The target is a thioredoxin-like fold domain-containing protein from unclassified Chloroflexota.

Target sequence: MLDIKVLGTGCAGCLKMEQTVLEALEALGVRDAKVELVTEERMIEYGLLGDRAPGLLINGKLAWAGSVPTKRQVMDWLKQALVATVA

Starting nanobody, numbered sequentially along the chain: QVQLQESGGGLVQAGGSLRLSCAVSGSVSGIIYLDWYRQAPGKQRELVASLNDRGNTNYADSVKGRFTITRDNAKNTVYLQMNSLKPEDTAVYYCHALKALSEDGFRAALYWGQGTQVTVSS

The two are predicted to dock like this:
């Protein structure tokens, strides 16, 4: 199961990041991912100051921060994470 | 609209090699991912190798360095070369395709092959 954290909740890019993640999961046919929204104040828990929003953490690993990536880039990162979560 | 047919499975001794083939036919334009999944008895189906339309590959950690996914565009065939096979590689292997139905890829169709059995004896 993918564990996804969208880092940041209070910016337009933050909303775009969340939507992009959800659309990418749907296109990939992933139905059991956990998606958590992390407020800017809590980003320090993952080693980032809140001005690095929007951020994307996948299975505990920072995939991107500071801008909104393309939809295809998110799909590629999620595909990479799907292979890495095989036990 | 896309048909996937796996072949090349069988029984092999541990340490051996096997090459799986997946013939891809039908309306093949727009495929952006070609993948191999596997499912062992009593386990969930898992992604083991993925090839995107830009030539990038991704592998599960359990097979990295041992398995290689390749594509022959002239034959519309995807291969999985499996080297240094272990008993834990025993599974039904499935070919899978994601075809984009929109330019950005978010409308998609998913296609599965019927599977081919790989059995690795100790």
């Amino acid at each position: 199961m993918l564990d996804i954290k969208v880092l940041g909740t209070g910016c337009a890019g933050c909303l775009k990041m969340e939507q992009t993640v959800l659309e990418a999961l749907e296109a990939l046919g992933v139905r059991d991912a956990k998606v958590e929204l992390v407020t800017e104040e809590r980003m320090i828990e993952y080693g980032l100051l809140g001005d690095r929003a929007p951020g994307l953490l996948i299975n505990g690993k920072l995939a991107w921060a500071g801008s909104v990536p393309t939809k295809r880039q998110v799909m590629d990162w999620l595909k990479q994470a799907l292979v890495a979560t095989v036990a | 609209q896309v048909q996937l047919q796996e072949s090349g499975g069988g029984l092999v001794q541990a340490g051996g090699s096997l090459r799986l083939s997946c013939a891809v036919s039908g309306s093949v334009s727009g495929i952006i991912y070609l993948d191999w999944y596997r499912q062992a008895p009593g386990k969930q189906r898992e992604l083991v190798a993925s090839l995107n339309d830009r030539g990038n590959t991704n592998y599960a950690d359990s097979v990295k360095g041992r398995f290689t996914i390749t594509r022959d565009n002239a034959k519309n065939t995807v291969y999985l070369q499996m080297n240094s096979l272990k008993p834990e590689d025993t599974a039904v292997y499935y070919c899978h395709a994601l075809k984009a139905l929109s330019e950005d890829g978010f409308r998609a169709a998913l296609y599965w092959g019927q599977g081919t059995q790989v059995t690795v004896s100790s």

All structures and binding outcomes here are computed, and none has been tested by experiment.

Should I prioritize a binder with I to L at position 32, Y to F at 33, D to L at 53 and F to V at 106?

Prediction: No, binding falls, and the starting design remains the baseline. No reliable pose emerges. In the baseline, binder I32 and D53 meet target R72, Y33 hydrogen-bonds to target D76, and F106 covers a patch including target K71 and M75. The substitutions remove a hydroxyl, a charge and a ring together, so none can be singled out.

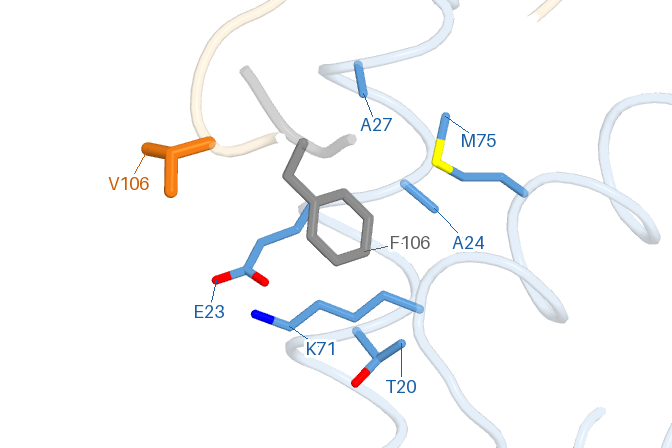
F to V at 106, overlaid on the earlier pose near target K71 and M75, with old side chains gray, new ones orange and target residues blue. Dashes in these pictures mark polar contacts in a single prediction; the text follows the consensus of the predictions, so the two can differ.

Does combining D to F at position 35, L to G at 98, G to T at 105 and A to M at 108 improve binding?

Prediction: No, it makes binding worse, and the model cannot place the binder confidently. The design gives up the salt bridge from binder D35 to target K79, and the side chain at 98 that rests on target L28 and M75. Either loss could matter, while binder positions 105 and 108 only graze the target in the baseline.

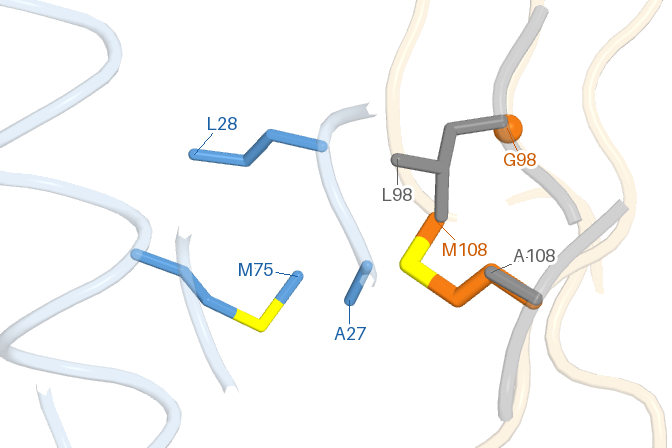
A to M at 108 and L to G at 98, overlaid on the earlier pose beside target A27, L28 and M75.

Suppose someone swaps S to W at position 50, in CDR2. Would that be an upgrade?

Prediction: Yes, a large upgrade in binding, and this becomes the baseline. Binder S50 touches only target K79. W50 lies against K79, Q80 and V83 and hydrogen-bonds to the K79 backbone. Binder N52 also gains a hydrogen bond to target D76, although N58 leaves target Q80. The broad indole ring probably helps by covering helix surface that serine cannot reach.

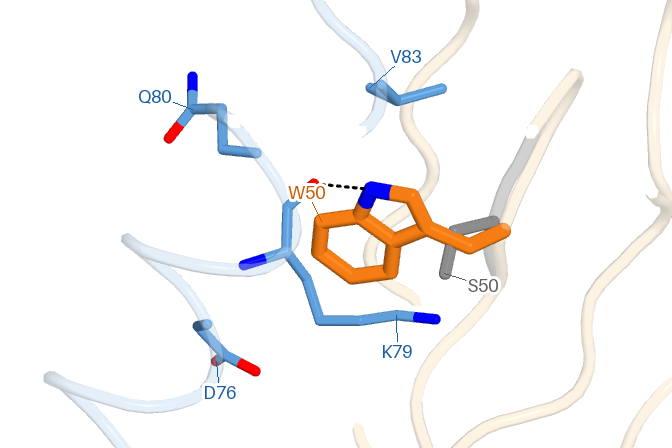
S to W at 50, with target D76, K79, Q80 and V83.

What happens to target engagement with Y to I at position 33, D to S at 53, L to G at 98 and D to L at 104?

Prediction: Probably much weaker engagement, with no dependable pose. Binder Y33 can no longer hydrogen-bond to target D76, positions 53 and 104 lose the charges that pair with target R72 and K71, and position 98 loses its hydrophobic side chain. Keeping W50 does not compensate.

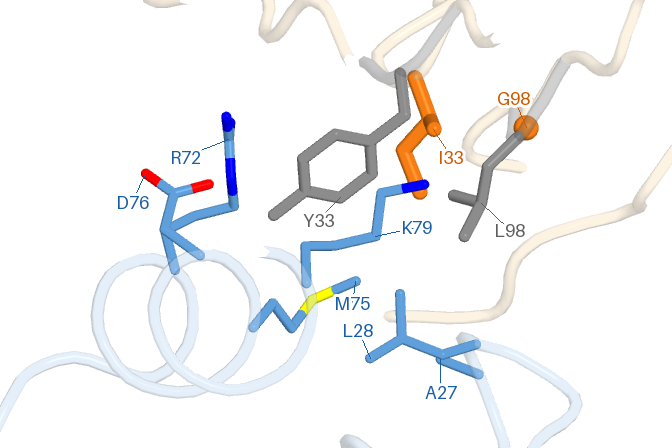
Y to I at 33 and L to G at 98, overlaid on the earlier pose near target L28, M75, D76 and K79.

Is a design with N to T at position 56, L to I at 98, G to D at 105 and A to F at 108 a gain, a loss or neutral for binding?

Prediction: Gain, and all four substitutions enter the baseline. In CDR3, D105 forms a salt bridge with target R72 and a backbone hydrogen bond to target K71. F108 extends the alanine's contact with target A27 to K71 and M75, while binder F106 withdraws from target E23 and K71. Binder I98 keeps target L28 but loses M75, T56 makes no lasting contact, and R54 now pairs with target D76. The added charge and ring are plausible contributors, though this design cannot separate them.

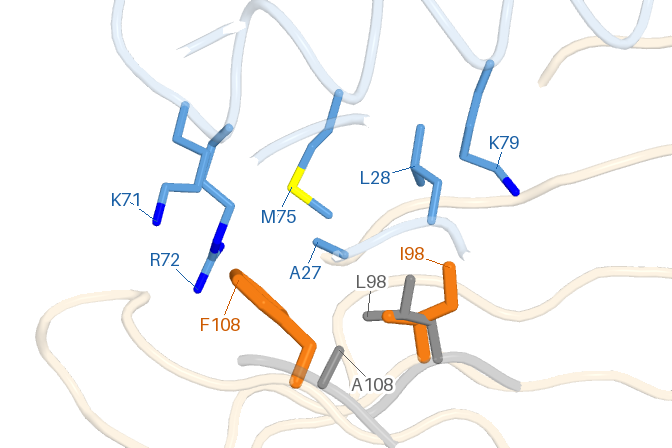
A to F at 108 and L to I at 98, with target A27, L28, K71 and M75.

Would D to G at position 35, D to N at 53, Y to R at 59 and I to V at 98 leave the binder binding any differently from the baseline?

Prediction: Yes, far more weakly, and its placement becomes uncertain. Binder positions 35 and 53 lose the charges facing target K79 and R72. That seems a likelier cause than shortening binder I98 beside target L28, or replacing Y59, which only brushes target V83.

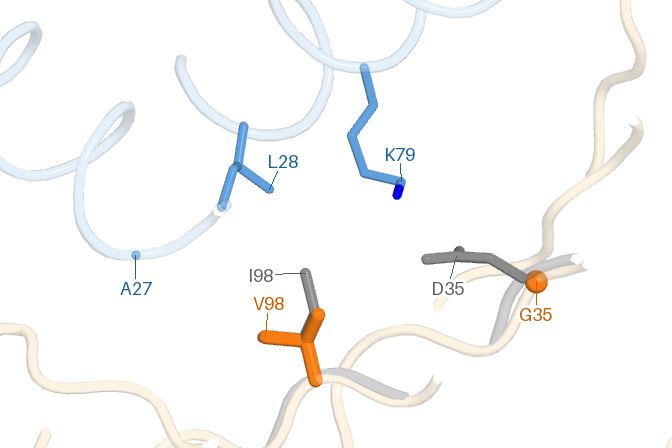
I to V at 98 and D to G at 35, overlaid on the earlier pose with target A27, L28 and K79.

Should I prioritize W to S at position 50 together with D to G at 105?

Prediction: No, binding falls sharply, and no trustworthy pose remains. Both binder positions revert to their starting residues, removing the ring on target K79, Q80 and V83 and the salt bridge to target R72. This fits the earlier benefit of W50 alone, though the share due to position 105 is unknown.

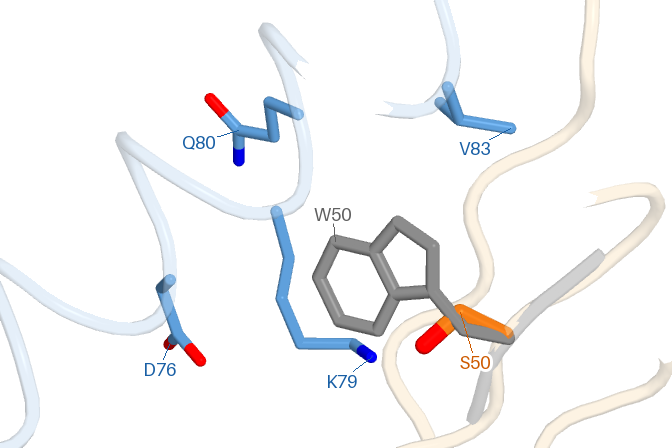
W to S at 50, overlaid on the earlier pose with target D76, K79, Q80 and V83.

Does N to S at position 58, with S to D at 102, improve binding?

Prediction: Yes, and both substitutions join the baseline. Binder N58 rests on target V83, whereas S58 hydrogen-bonds to target Q80. Position 102 has no stable contact before or after, but binder R54 no longer sits close to the like charge of target R72. The new bond and reduced repulsion may both help, and neither substitution can claim the gain alone.

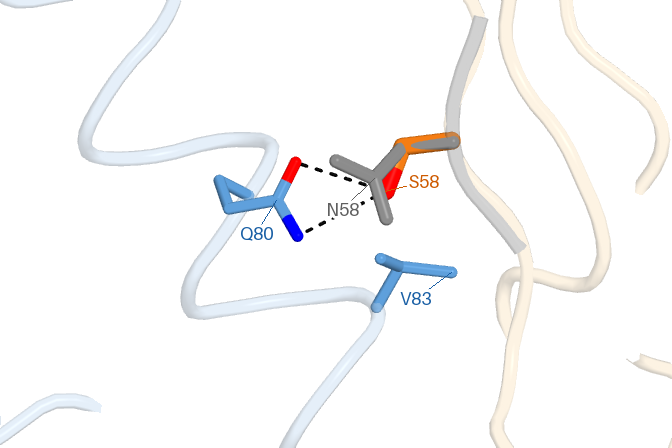
N to S at 58, with target Q80 and V83.

Suppose someone swaps D to A at position 105. Would that be an upgrade?

Prediction: No, a downgrade in binding. Binder A105 keeps neither the salt bridge to target R72 nor the backbone hydrogen bond to target K71. Binder E103 takes over the pairing with R72, but R54 moves near that arginine again and F108 loses K71. Aspartate seems to position the loop in a way that a nearby acid cannot fully replace.

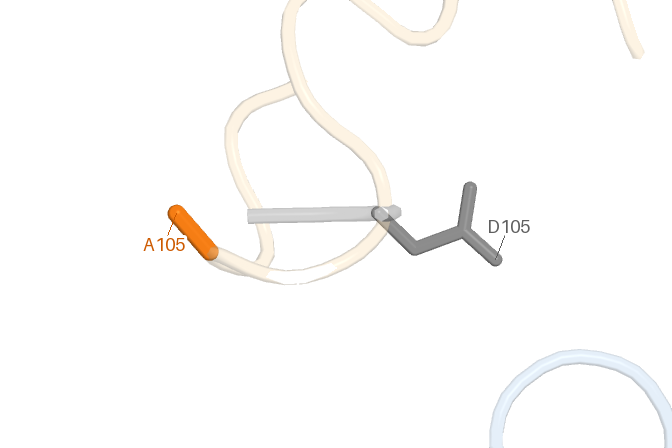
D to A at 105, with the old binder overlaid on the new pose and no target residue near enough to draw.

What is the consequence of D to Y at position 53 for target engagement?

Prediction: Probably much weaker engagement, with no convincing pose. This lone substitution replaces the binder's CDR2 salt bridge to target R72 with a bulky neutral ring. Lost charge, crowding or both could be responsible. The earlier designs with L, S or N here also fare poorly, which is consistent with a need for the charge.

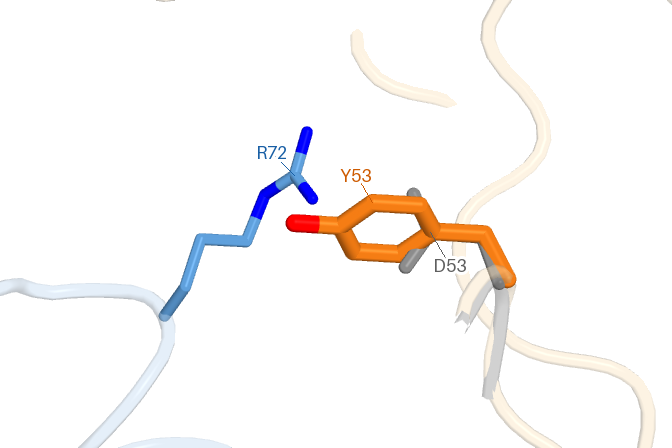
D to Y at 53, overlaid on the earlier pose beside target R72.

How would you label N to S at position 52, S to N at 58, D to G at 105 and F to A at 108: gain, loss or neutral?

Prediction: A large loss of binding. Binder positions 52 and 58 lose their hydrogen bonds to target D76 and Q80. G105 keeps the backbone bond to target K71 but cannot form a salt bridge, and A108 reaches only target A27. Binder R54 again approaches target R72, and a new contact from binder L110 to target L28 does not make up the difference.

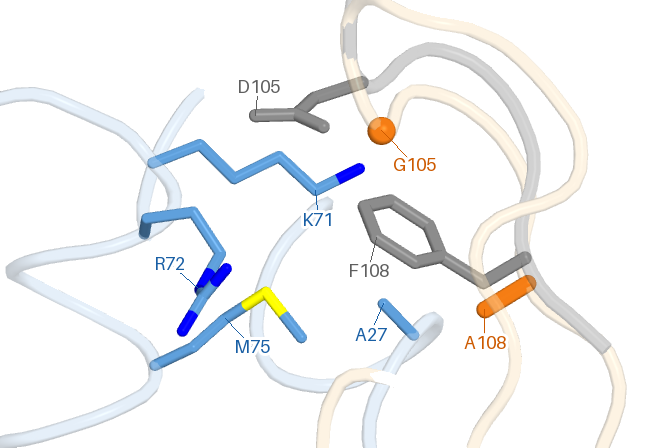
F to A at 108 and D to G at 105, with target A27, K71, R72 and M75.

Would N to S at position 52 and F to L at 108 change how the binder binds?

Prediction: Yes, it binds far more weakly. Binder S52 again misses target D76, and L108 keeps target A27 and M75 but loses K71. Elsewhere, binder Y33, W50 and S58 lose target L28, V83 and Q80 respectively, and R54 presses against target R72. The whole interface appears to shift, though either substitution could be the cause.

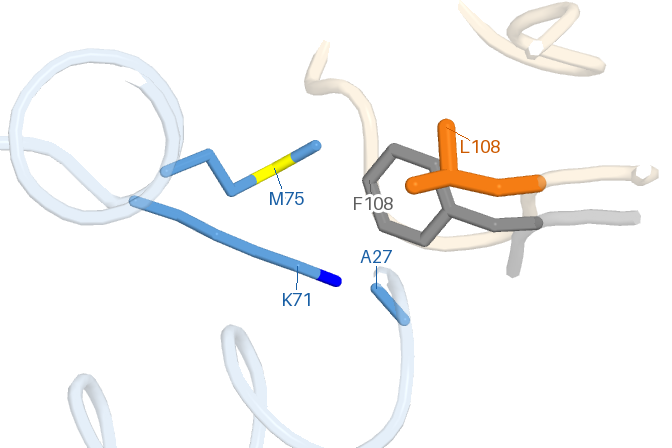
F to L at 108, with target A27, K71 and M75.

Should I prioritize I to F at position 98?

Prediction: No, binding falls. Binder F98 touches more than isoleucine does, adding target A27 and M75 to L28. Yet binder Y33 loses L28, F108 loses target K71, and S58 loses its bond to target Q80. The ring probably gains its contacts by displacing its neighbors.

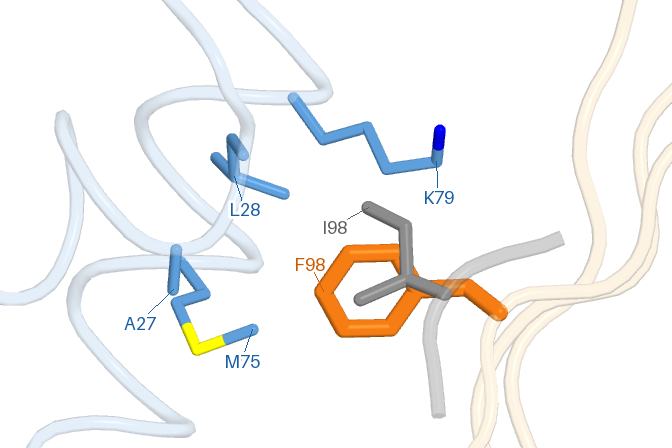
I to F at 98, with target A27, L28, M75 and K79.

Does I to Y at position 98 improve binding?

Prediction: No, it makes binding much worse. Binder Y98 hydrogen-bonds to the backbone of target A27 and lies on A27 and M75, but abandons L28. Binder S58 and F108 suffer the same losses as with phenylalanine, and D105 stops packing against target R72. This hydrophobic spot seems to suit a smaller aliphatic side chain, even when a ring brings a hydrogen bond.

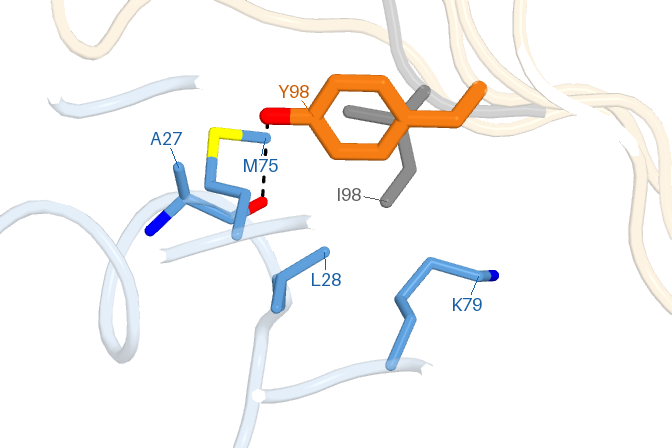
I to Y at 98, with target A27, L28, M75 and K79.

Suppose someone swaps I to P at position 32, Y to K at 33, W to L at 50 and D to Y at 53. Would that be an upgrade?

Prediction: No, a large downgrade in binding, and the model finds no secure placement. The substitution at 53 is already very costly alone. In addition, binder K33 would put a positive charge near target K79, L50 lacks the indole's hydrogen bond donor, and P32 may distort CDR1 beside target R72.

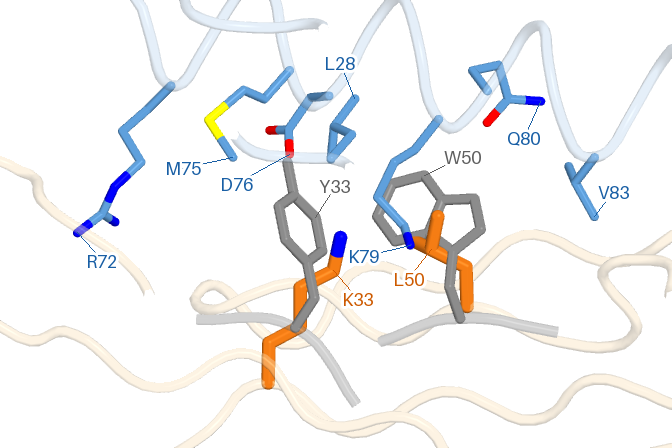
Y to K at 33 and W to L at 50, overlaid on the earlier pose near target M75, D76, K79 and V83.

What should we expect for target engagement from I to M at position 32, W to F at 50, N to F at 52 and S to W at 58?

Prediction: Probably much weaker engagement, with the pose unresolved. Binder position 32 stays hydrophobic, but CDR2 loses the side chains that hydrogen-bond to target K79, D76 and Q80. Large rings at 52 and 58 may also crowd this largely polar surface.

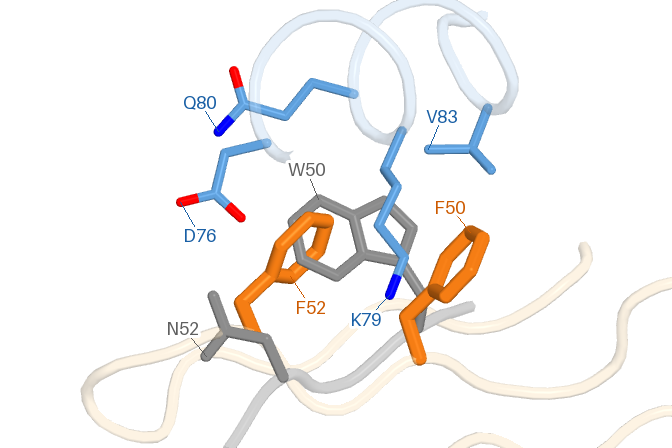
W to F at 50 and N to F at 52, with target D76, K79, Q80 and V83.

Is D to I at position 35, with Y to F at 59, D to S at 105 and F to Y at 108, a gain, a loss or neutral?

Prediction: A large loss of binding, with no credible pose. Binder positions 35 and 105 give up their salt bridges to target K79 and R72, and Y108 brings a hydroxyl to the patch around target A27 and M75. The lost charges are likely culprits, and the design says little about the aromatic exchanges.

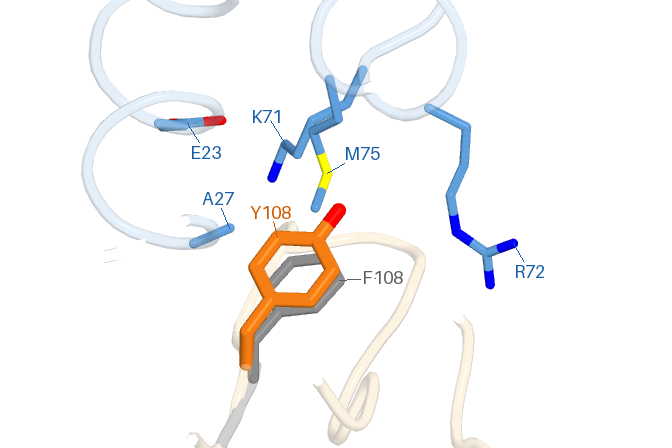
F to Y at 108, overlaid on the earlier pose near target A27, K71 and M75.

The best design overall is the baseline carrying W50, T56, S58, I98, D102, D105 and F108. It is predicted to bind far better than the start, with a confidently modelled interface.

Final sequence: QVQLQESGGGLVQAGGSLRLSCAVSGSVSGIIYLDWYRQAPGKQRELVAWLNDRGTTSYADSVKGRFTITRDNAKNTVYLQMNSLKPEDTAVYYCHAIKALDEDDFRFALYWGQGTQVTVSS

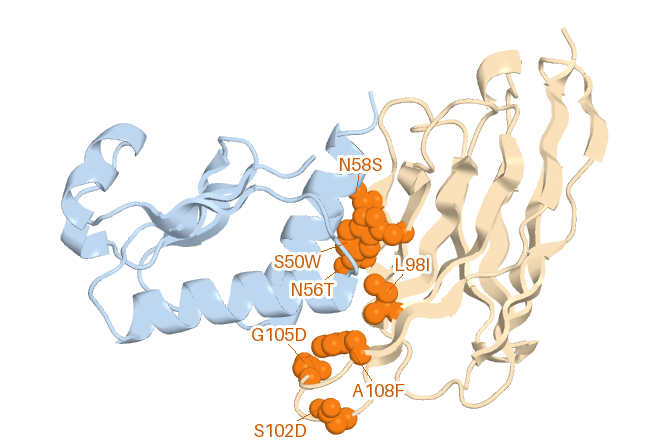
The final complex, with the target pale blue, the binder pale orange and side chains that differ from the start as orange spheres.

The predictions favor a binder that answers the charges along the target's helix from K71 to V83. Binder D53 and D105 pair with target R72, D35 with target K79, and R54 with target D76. Binder Y33 and N52 hydrogen-bond to D76, and a small polar S58 reaches target Q80. Tryptophan at binder position 50 covers target K79, Q80 and V83, while phenylalanine at 108 and an aliphatic residue at 98 suit the patch around target A27, L28 and M75.

Support is clearest at binder positions 50, 53, 98 and 105, where single substitutions test the choice. The predictions argue against removing the acids that face target R72, letting binder R54 approach that arginine, or putting an aromatic ring at 98, where new local contacts come at the expense of others.